# Side-chain swaps in a minibinder against GrpE

The target was the actinomycete protein GrpE, possibly just one domain of it: MQRERAEFVNYRNRAQREQERFRQHGIIDVLTALLPALDDIDRIREHSEMDDSFKAVAAKIDKAFEKFGVEKFGEKGEEFDPTKHEAILHKPDAEAEKETVDTVVEAGYRIGDRVIRAARVVVASPQN

The starting design was a 63-residue helical minibinder: SREAIRRILDELSDYGLAANGERKLEMLIEEGDYEEVRRILRIFAEHQPEAREVAEELEREIQ

Folding the sequences together gives this model.
Amino acid sequence: MQRERAEFVNYRNRAQREQERFRQHGIIDVLTALLPALDDIDRIREHSEMDDSFKAVAAKIDKAFEKFGVEKFGEKGEEFDPTKHEAILHKPDAEAEKETVDTVVEAGYRIGDRVIRAARVVVASPQN
Amino acid sequence: SREAIRRILDELSDYGLAANGERKLEMLIEEGDYEEVRRILRIFAEHQPEAREVAEELEREIQ
């Protein structure tokens, strides 16, 4: 009786984990297809002429992905981490104490611990 | 030409363009996304002013 109950719980738990993996793969596929559009939104923000209506739409899109566990990363001031960031340029910086993201060329995206796309960045490197 | 583009990208590496940056620029040029190429080159030239003339040479080579 106790063994049969434990076997049922184990089967259910495996089935639930498999469903979550398939769901995550679907989210990754959609995110990957939308990356060019998300990047275009970032370019428009850089020009500082994004109107309030467009800002609201962009924020809703960000929130929608956030609900599915998607995290956007790669901002100036982040410590450089080669598992999350790809440097396109290393520049010396006498004031840097550690390798640090100076400029974001392209934002990174992850779901949990899984990096979907590394951020492409300019890295400020210590001169020591 | 492709030869000129490669030479210019190799020259930019002397100013700190990383291998990932070279690959990204090559991919964008092949896709015809020249506006993104120019954007990246402006960022590069802002951080490496000595490379500005070389970056401008690449811009002229693509259009």

The binder lay mainly against the target's strands. Its loop residue Ala18 made a backbone-to-backbone hydrogen bond with target Ile88. From its third helix, Ile40 and Ile43 rested on target Val105, while Phe44 and His47 covered target Leu89. Salt bridges joined binder Lys24, Glu36 and Arg39 to target Glu106, Arg43 and Glu46, respectively.

All structures and outcomes here were computed, not measured in experiments.

## R39M

R39M brought a large predicted loss in complex formation. Binder Arg39 had paired with target Glu46 and hydrogen-bonded to the backbone of target Val105, despite lying near the positive target Arg43. Methionine gave no reliable pose, probably because it is long but cannot replace those polar bonds.

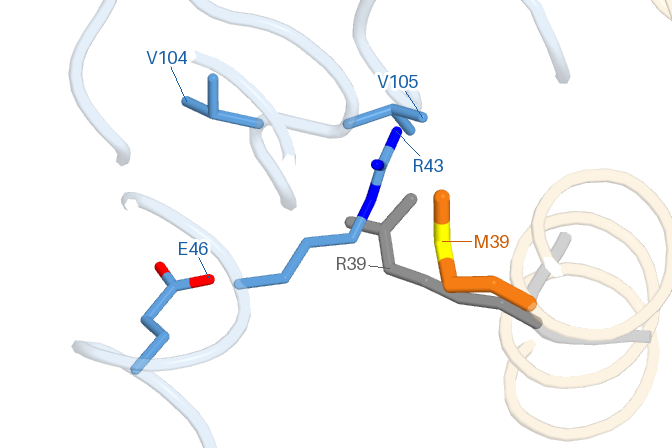
R39M in the binder, with the old side chain gray, the new one orange, and target Arg43, Glu46, Val104 and Val105 blue. Here and below, any dashes link polar atoms that lie close in one sampled model; the description keeps to bonds found in a majority of the models.

## A18I and H47R

With A18I and H47R, the mutant was likely a far poorer binder than the starting design. Binder Ala18 had sat against target Ile88, and binder His47 had hydrogen-bonded to target Lys91 and Thr103. No dependable placement emerged. Arginine might repel that lysine, but either swap could have been responsible.

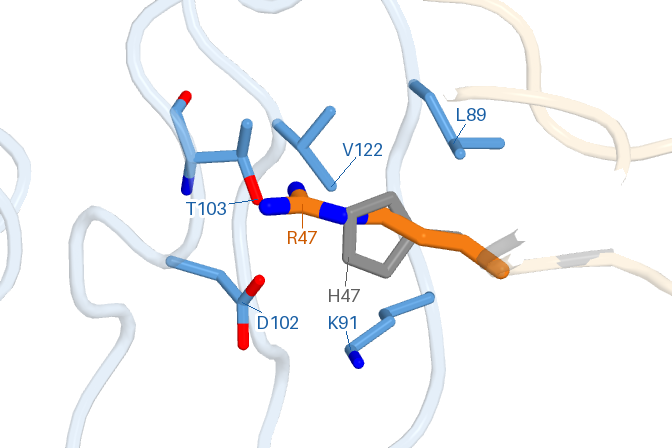
H47R laid onto the earlier pose, beside target Leu89, Lys91, Thr103 and Val122.

## L17H and N20A

Predicted affinity after L17H and N20A was lower. Binder Leu17 had only brushed target Ile88 and Leu89, and binder Asn20 target Glu86 and Ala87. The mutant's position was uncertain, and such faint contacts offered little explanation.

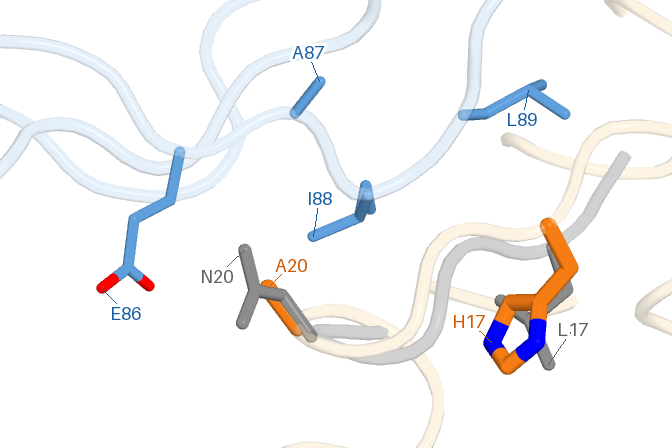
L17H and N20A near target Glu86, Ala87, Ile88 and Leu89.

## Y15F and A18S

The modelled grip of the Y15F and A18S mutant tightened, making it the best design so far. Binder Phe15 grazed target Leu89 just as tyrosine had. Binder Ser18 kept alanine's contacts and added hydrogen bonds to the backbone of target Ala87 and Ile88. Its hydroxyl was a plausible source of the gain, though neither swap was tested alone.

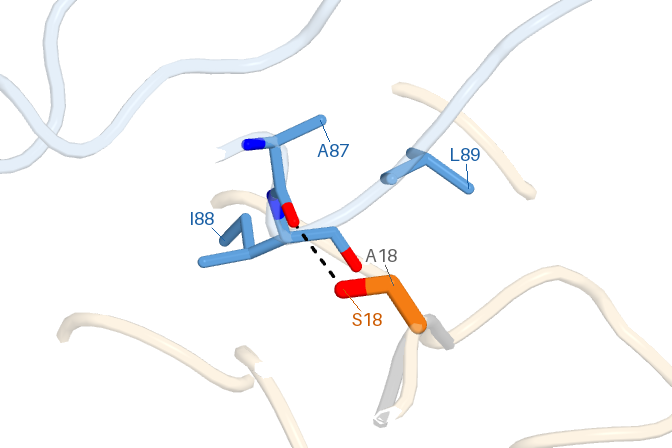
A18S beside target Ala87, Ile88 and Leu89.

## G21R and R39K

With G21R and R39K, binding probably deteriorated sharply, and no convincing pose was found. Binder Gly21, which had skimmed target Ile88, gained a bulky side chain. Lysine at binder position 39 kept the charge but lacked arginine's broad hydrogen-bonding tip. The two effects could not be separated.

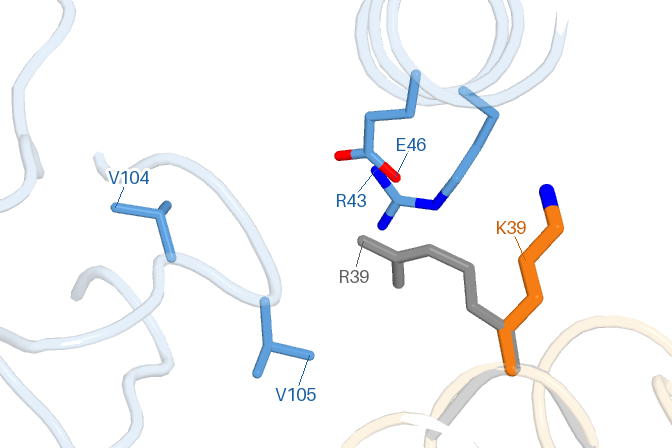
R39K laid onto the earlier pose, near target Arg43, Glu46 and Val105.

## R39V and F44W

R39V and F44W meant a large computed loss, again without a trustworthy pose. Valine could not reproduce binder Arg39's salt bridge to target Glu46, and tryptophan enlarged the binder ring that had rested on target Leu89. Either might have hurt.

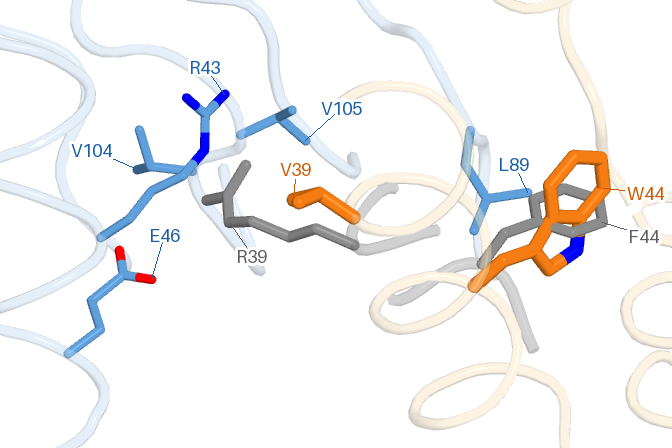
R39V and F44W with target Arg43, Glu46, Leu89 and Val105.

## G16Q

G16Q likely made a much poorer binder than the best design so far. Binder Gly16 had lightly touched target Ile88 and Leu89, and glutamine merely extended that touch to target His90 and Pro92. The contacts did not explain the drop. Perhaps the loop needed backbone angles that glycine adopts most easily.

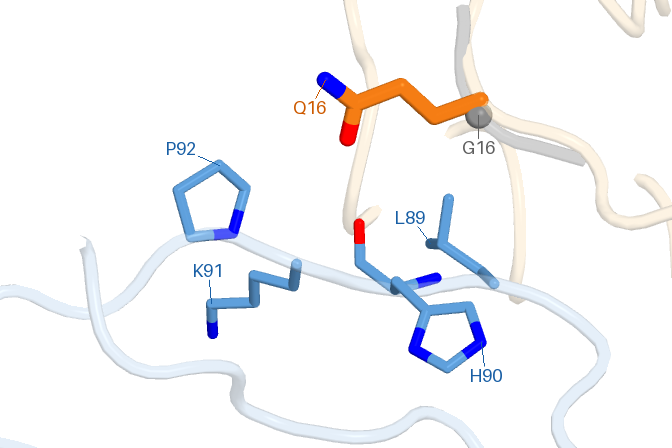
G16Q near target Leu89, His90, Lys91 and Pro92.

## N20S

Computed affinity after N20S was higher, and this mutant became the best design so far. Binder Asn20, in the second helix, had by then been leaning on target Glu86. Serine kept that contact and hydrogen-bonded to both Glu86 and target Arg120. A hydroxyl can donate and accept hydrogen bonds, and this short side chain apparently placed one well between opposite charges. Binder Glu36 also no longer lay close to the like-charged target Glu106.

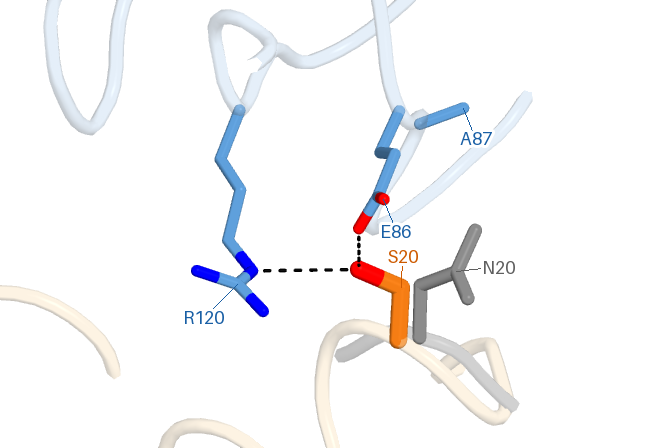
N20S with target Glu86, Ala87 and Arg120.

## S18P and F44Y

With S18P and F44Y, the predicted grip loosened greatly, leaving no credible pose. Proline removed the hydroxyl and backbone NH of binder Ser18, which had bonded to target Ala87 and Ile88. Tyrosine added a polar group to the binder ring that had covered the hydrophobic target Leu89. Neither could be singled out.

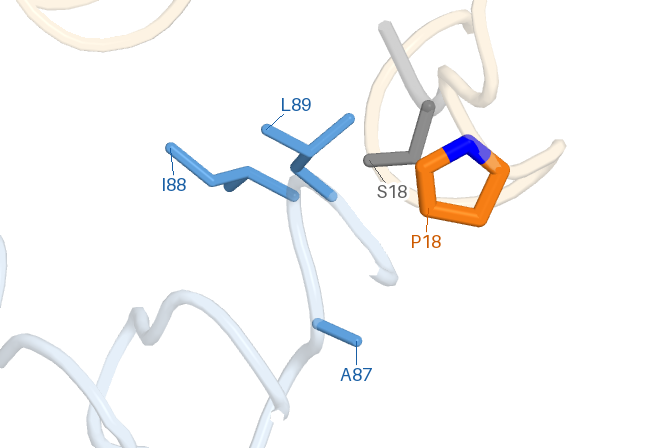
S18P beside target Ala87, Ile88 and Leu89.

## F15I and G16V

With F15I and G16V, binding probably fell steeply. Binder Phe15 and Gly16 had made only glancing contact around target Leu89, and the mutant could not be placed with confidence. Adjacent side chains that branch close to the backbone may have strained the turn from helix into loop.

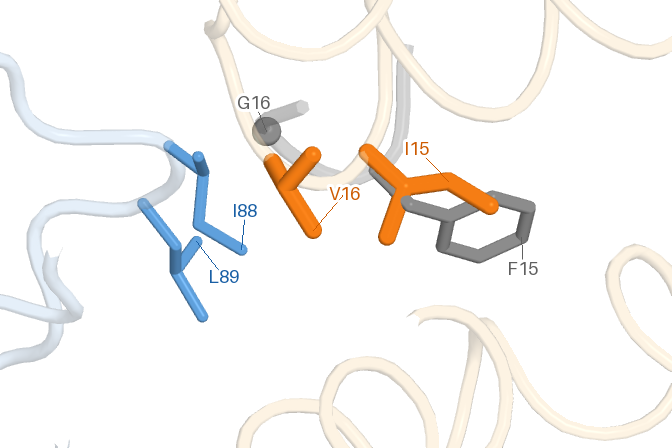
F15I and G16V laid onto the earlier pose, near target Ile88 and Leu89.

## S18P

S18P alone caused a large predicted loss. Binder Pro18 lay against target Ala87, Ile88 and His90, but without serine's hydrogen bonds. The pose shifted, and binder Ser20 lost its bonds to target Glu86 and Arg120. New salt bridges and a backbone bond elsewhere did not compensate, suggesting that hydrogen bonding at position 18 had held the loop in register.

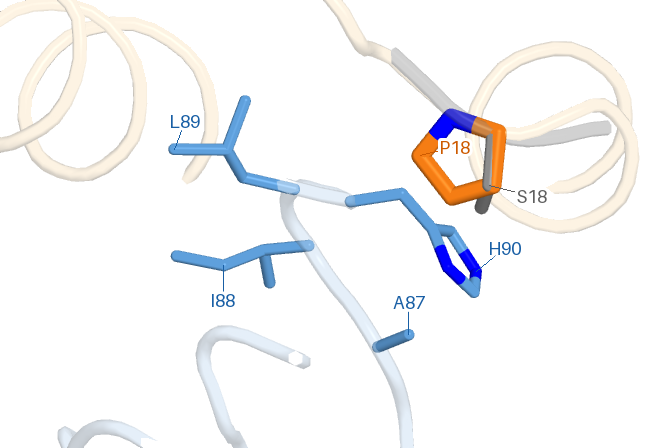
S18P with target Ala87, Ile88 and His90, the old binder laid onto the new pose.

## S13R and G21L

The S13R and G21L mutant was likely far weaker than the best design so far. Binder position 13 had no lasting target contact before or after. Binder Leu21 pressed on target Ile88, which glycine had only skimmed, while binder Ser18 lost its hydrogen bonds. The added bulk may have propped the loop away from the target.

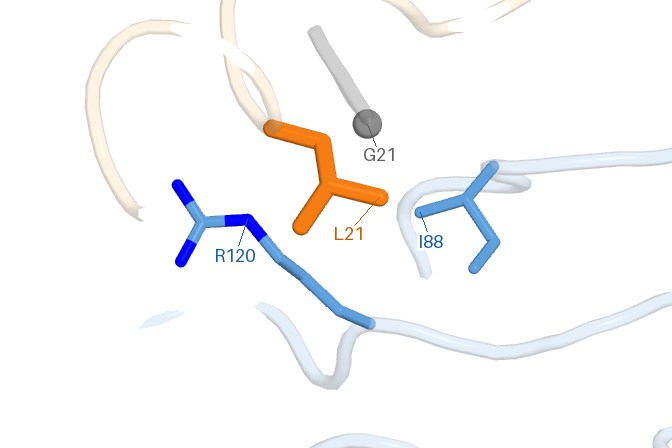
G21L near target Ile88 and Arg120.

## G21Q

Predicted affinity after G21Q was much lower. Binder Gln21 gained a hydrogen bond to target Glu86 and rested on target Ile88, but the pose moved. Binder Ser18 lost its side-chain bond to Ile88, and binder Ser20 its bond to Glu86. This single swap suggested that a large side chain here, even a polar one, crowded out better contacts.

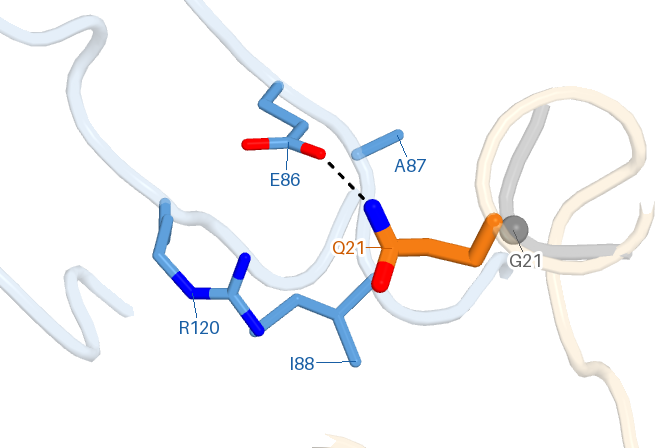
G21Q with target Glu86, Ile88 and Arg120, the old binder laid onto the new pose.

## L17M and G21L

With L17M and G21L, the modelled grip slackened markedly. Binder Met17 lost leucine's faint touch on target Ile88. Binder Leu21 again leaned on Ile88, and binder Ser18 again lost its hydrogen bonds. The repeat pointed toward crowding at position 21, although G21L was never tested alone.

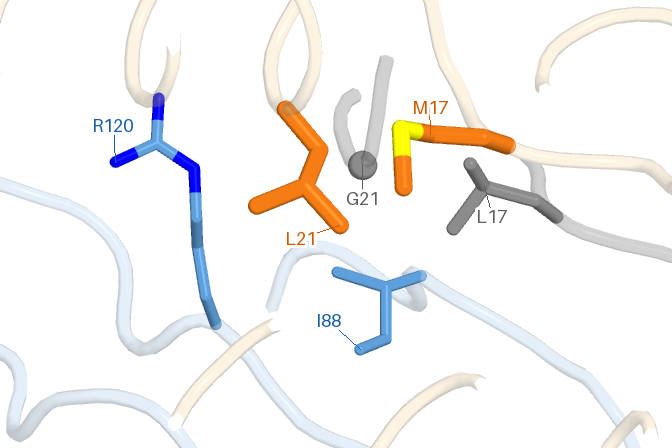
L17M and G21L near target Ile88 and Arg120.

## G16L

With G16L, binding probably worsened greatly. Binder Leu16 brushed target Ile88 and Leu89 much as glycine had, so contacts again gave no answer. Glutamine, valine and leucine had all fared badly here, consistent with a loop shape that depended on glycine.

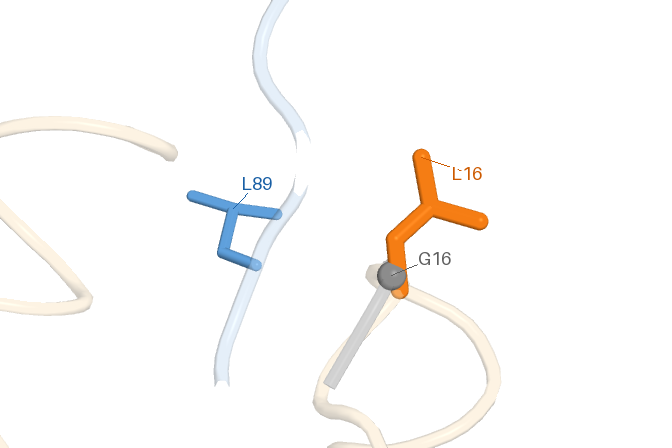
G16L beside target Leu89.

## K24R and R39K

K24R and R39K produced a large computed loss. Binder Arg24 preserved lysine's contacts, including the salt bridge to target Glu106. Binder Lys39 still bonded to the backbone of target Val105 but lost the bridge to target Glu46, perhaps for lack of reach. Hydrogen bonds from binder Ser20 to target Arg120 and binder His47 to target Lys91 also disappeared. R39K was the likelier cause, though it was not isolated.

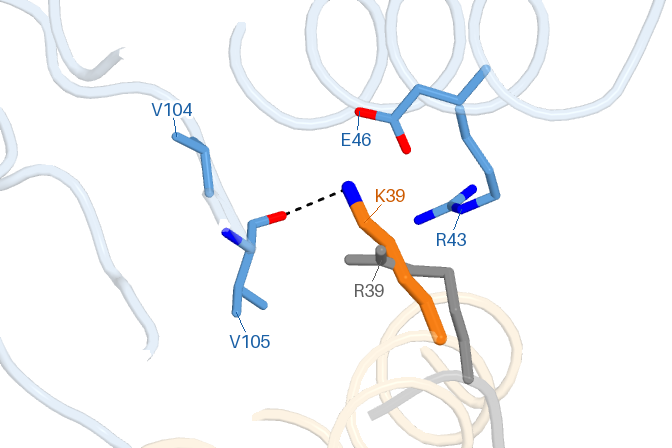
R39K with target Arg43, Glu46, Val104 and Val105.

## I8N and S18Q

I8N and S18Q likely made a better binder than the best design so far, and both were kept. Binder position 8 had no steady target contact either way. Binder Gln18 gave up serine's side-chain hydrogen bonds but retained the backbone bond to target Ile88 and spread across target Ala87, Ile88 and His90. Binder Ser20 gained a backbone hydrogen bond to target Arg120, while binder Ile43 left target Val105. Broader packing at position 18 may have helped, but I8N could also have contributed.

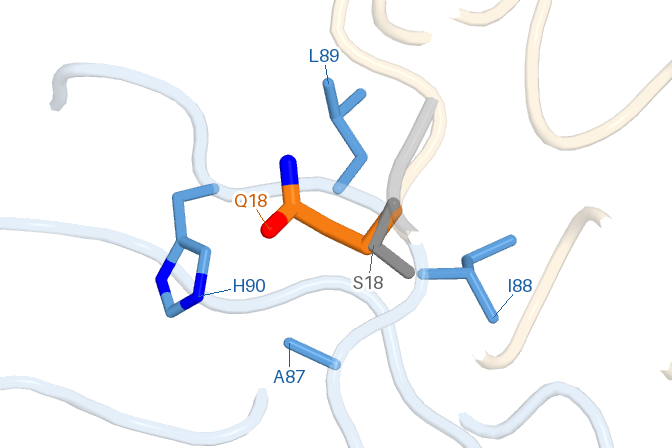
S18Q with target Ala87, Ile88, Leu89 and His90.

## The resulting design

The best design overall carried I8N, Y15F, S18Q and N20S: SREAIRRNLDELSDFGLQASGERKLEMLIEEGDYEEVRRILRIFAEHQPEAREVAEELEREIQ

It was predicted to bind far better than the starting design, with a confidently modelled interface.

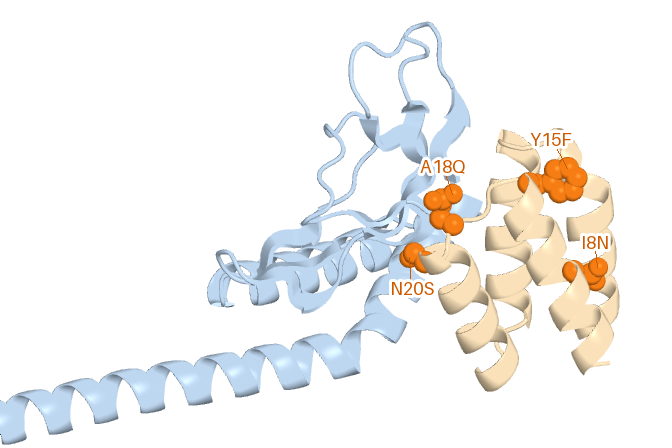
The whole final complex, with the target pale blue, the binder pale orange, and side chains that differ from the start as orange spheres.

## What the target wants

The predictions favor a binder loop whose position 18 bonds backbone to backbone with target Ile88. Serine and glutamine both suited that position, whereas proline did not. They also favor serine's small hydroxyl at binder position 20, between target Glu86 and Arg120, and arginine at binder position 39, reaching target Glu46 and the Val105 backbone.

The remaining binder contacts were retained, though never varied singly: Lys24 and Glu36 opposite target Glu106 and Arg43, hydrophobic Ile40 and Phe44 on target Val105 and Leu89, and His47 bonding to target Lys91 and Thr103.

The predictions argue against replacing binder Arg39, or putting bulky side chains in place of binder Gly16 and Gly21. Those glycines hardly touched the target, yet every mutant that changed either was predicted to bind far more weakly.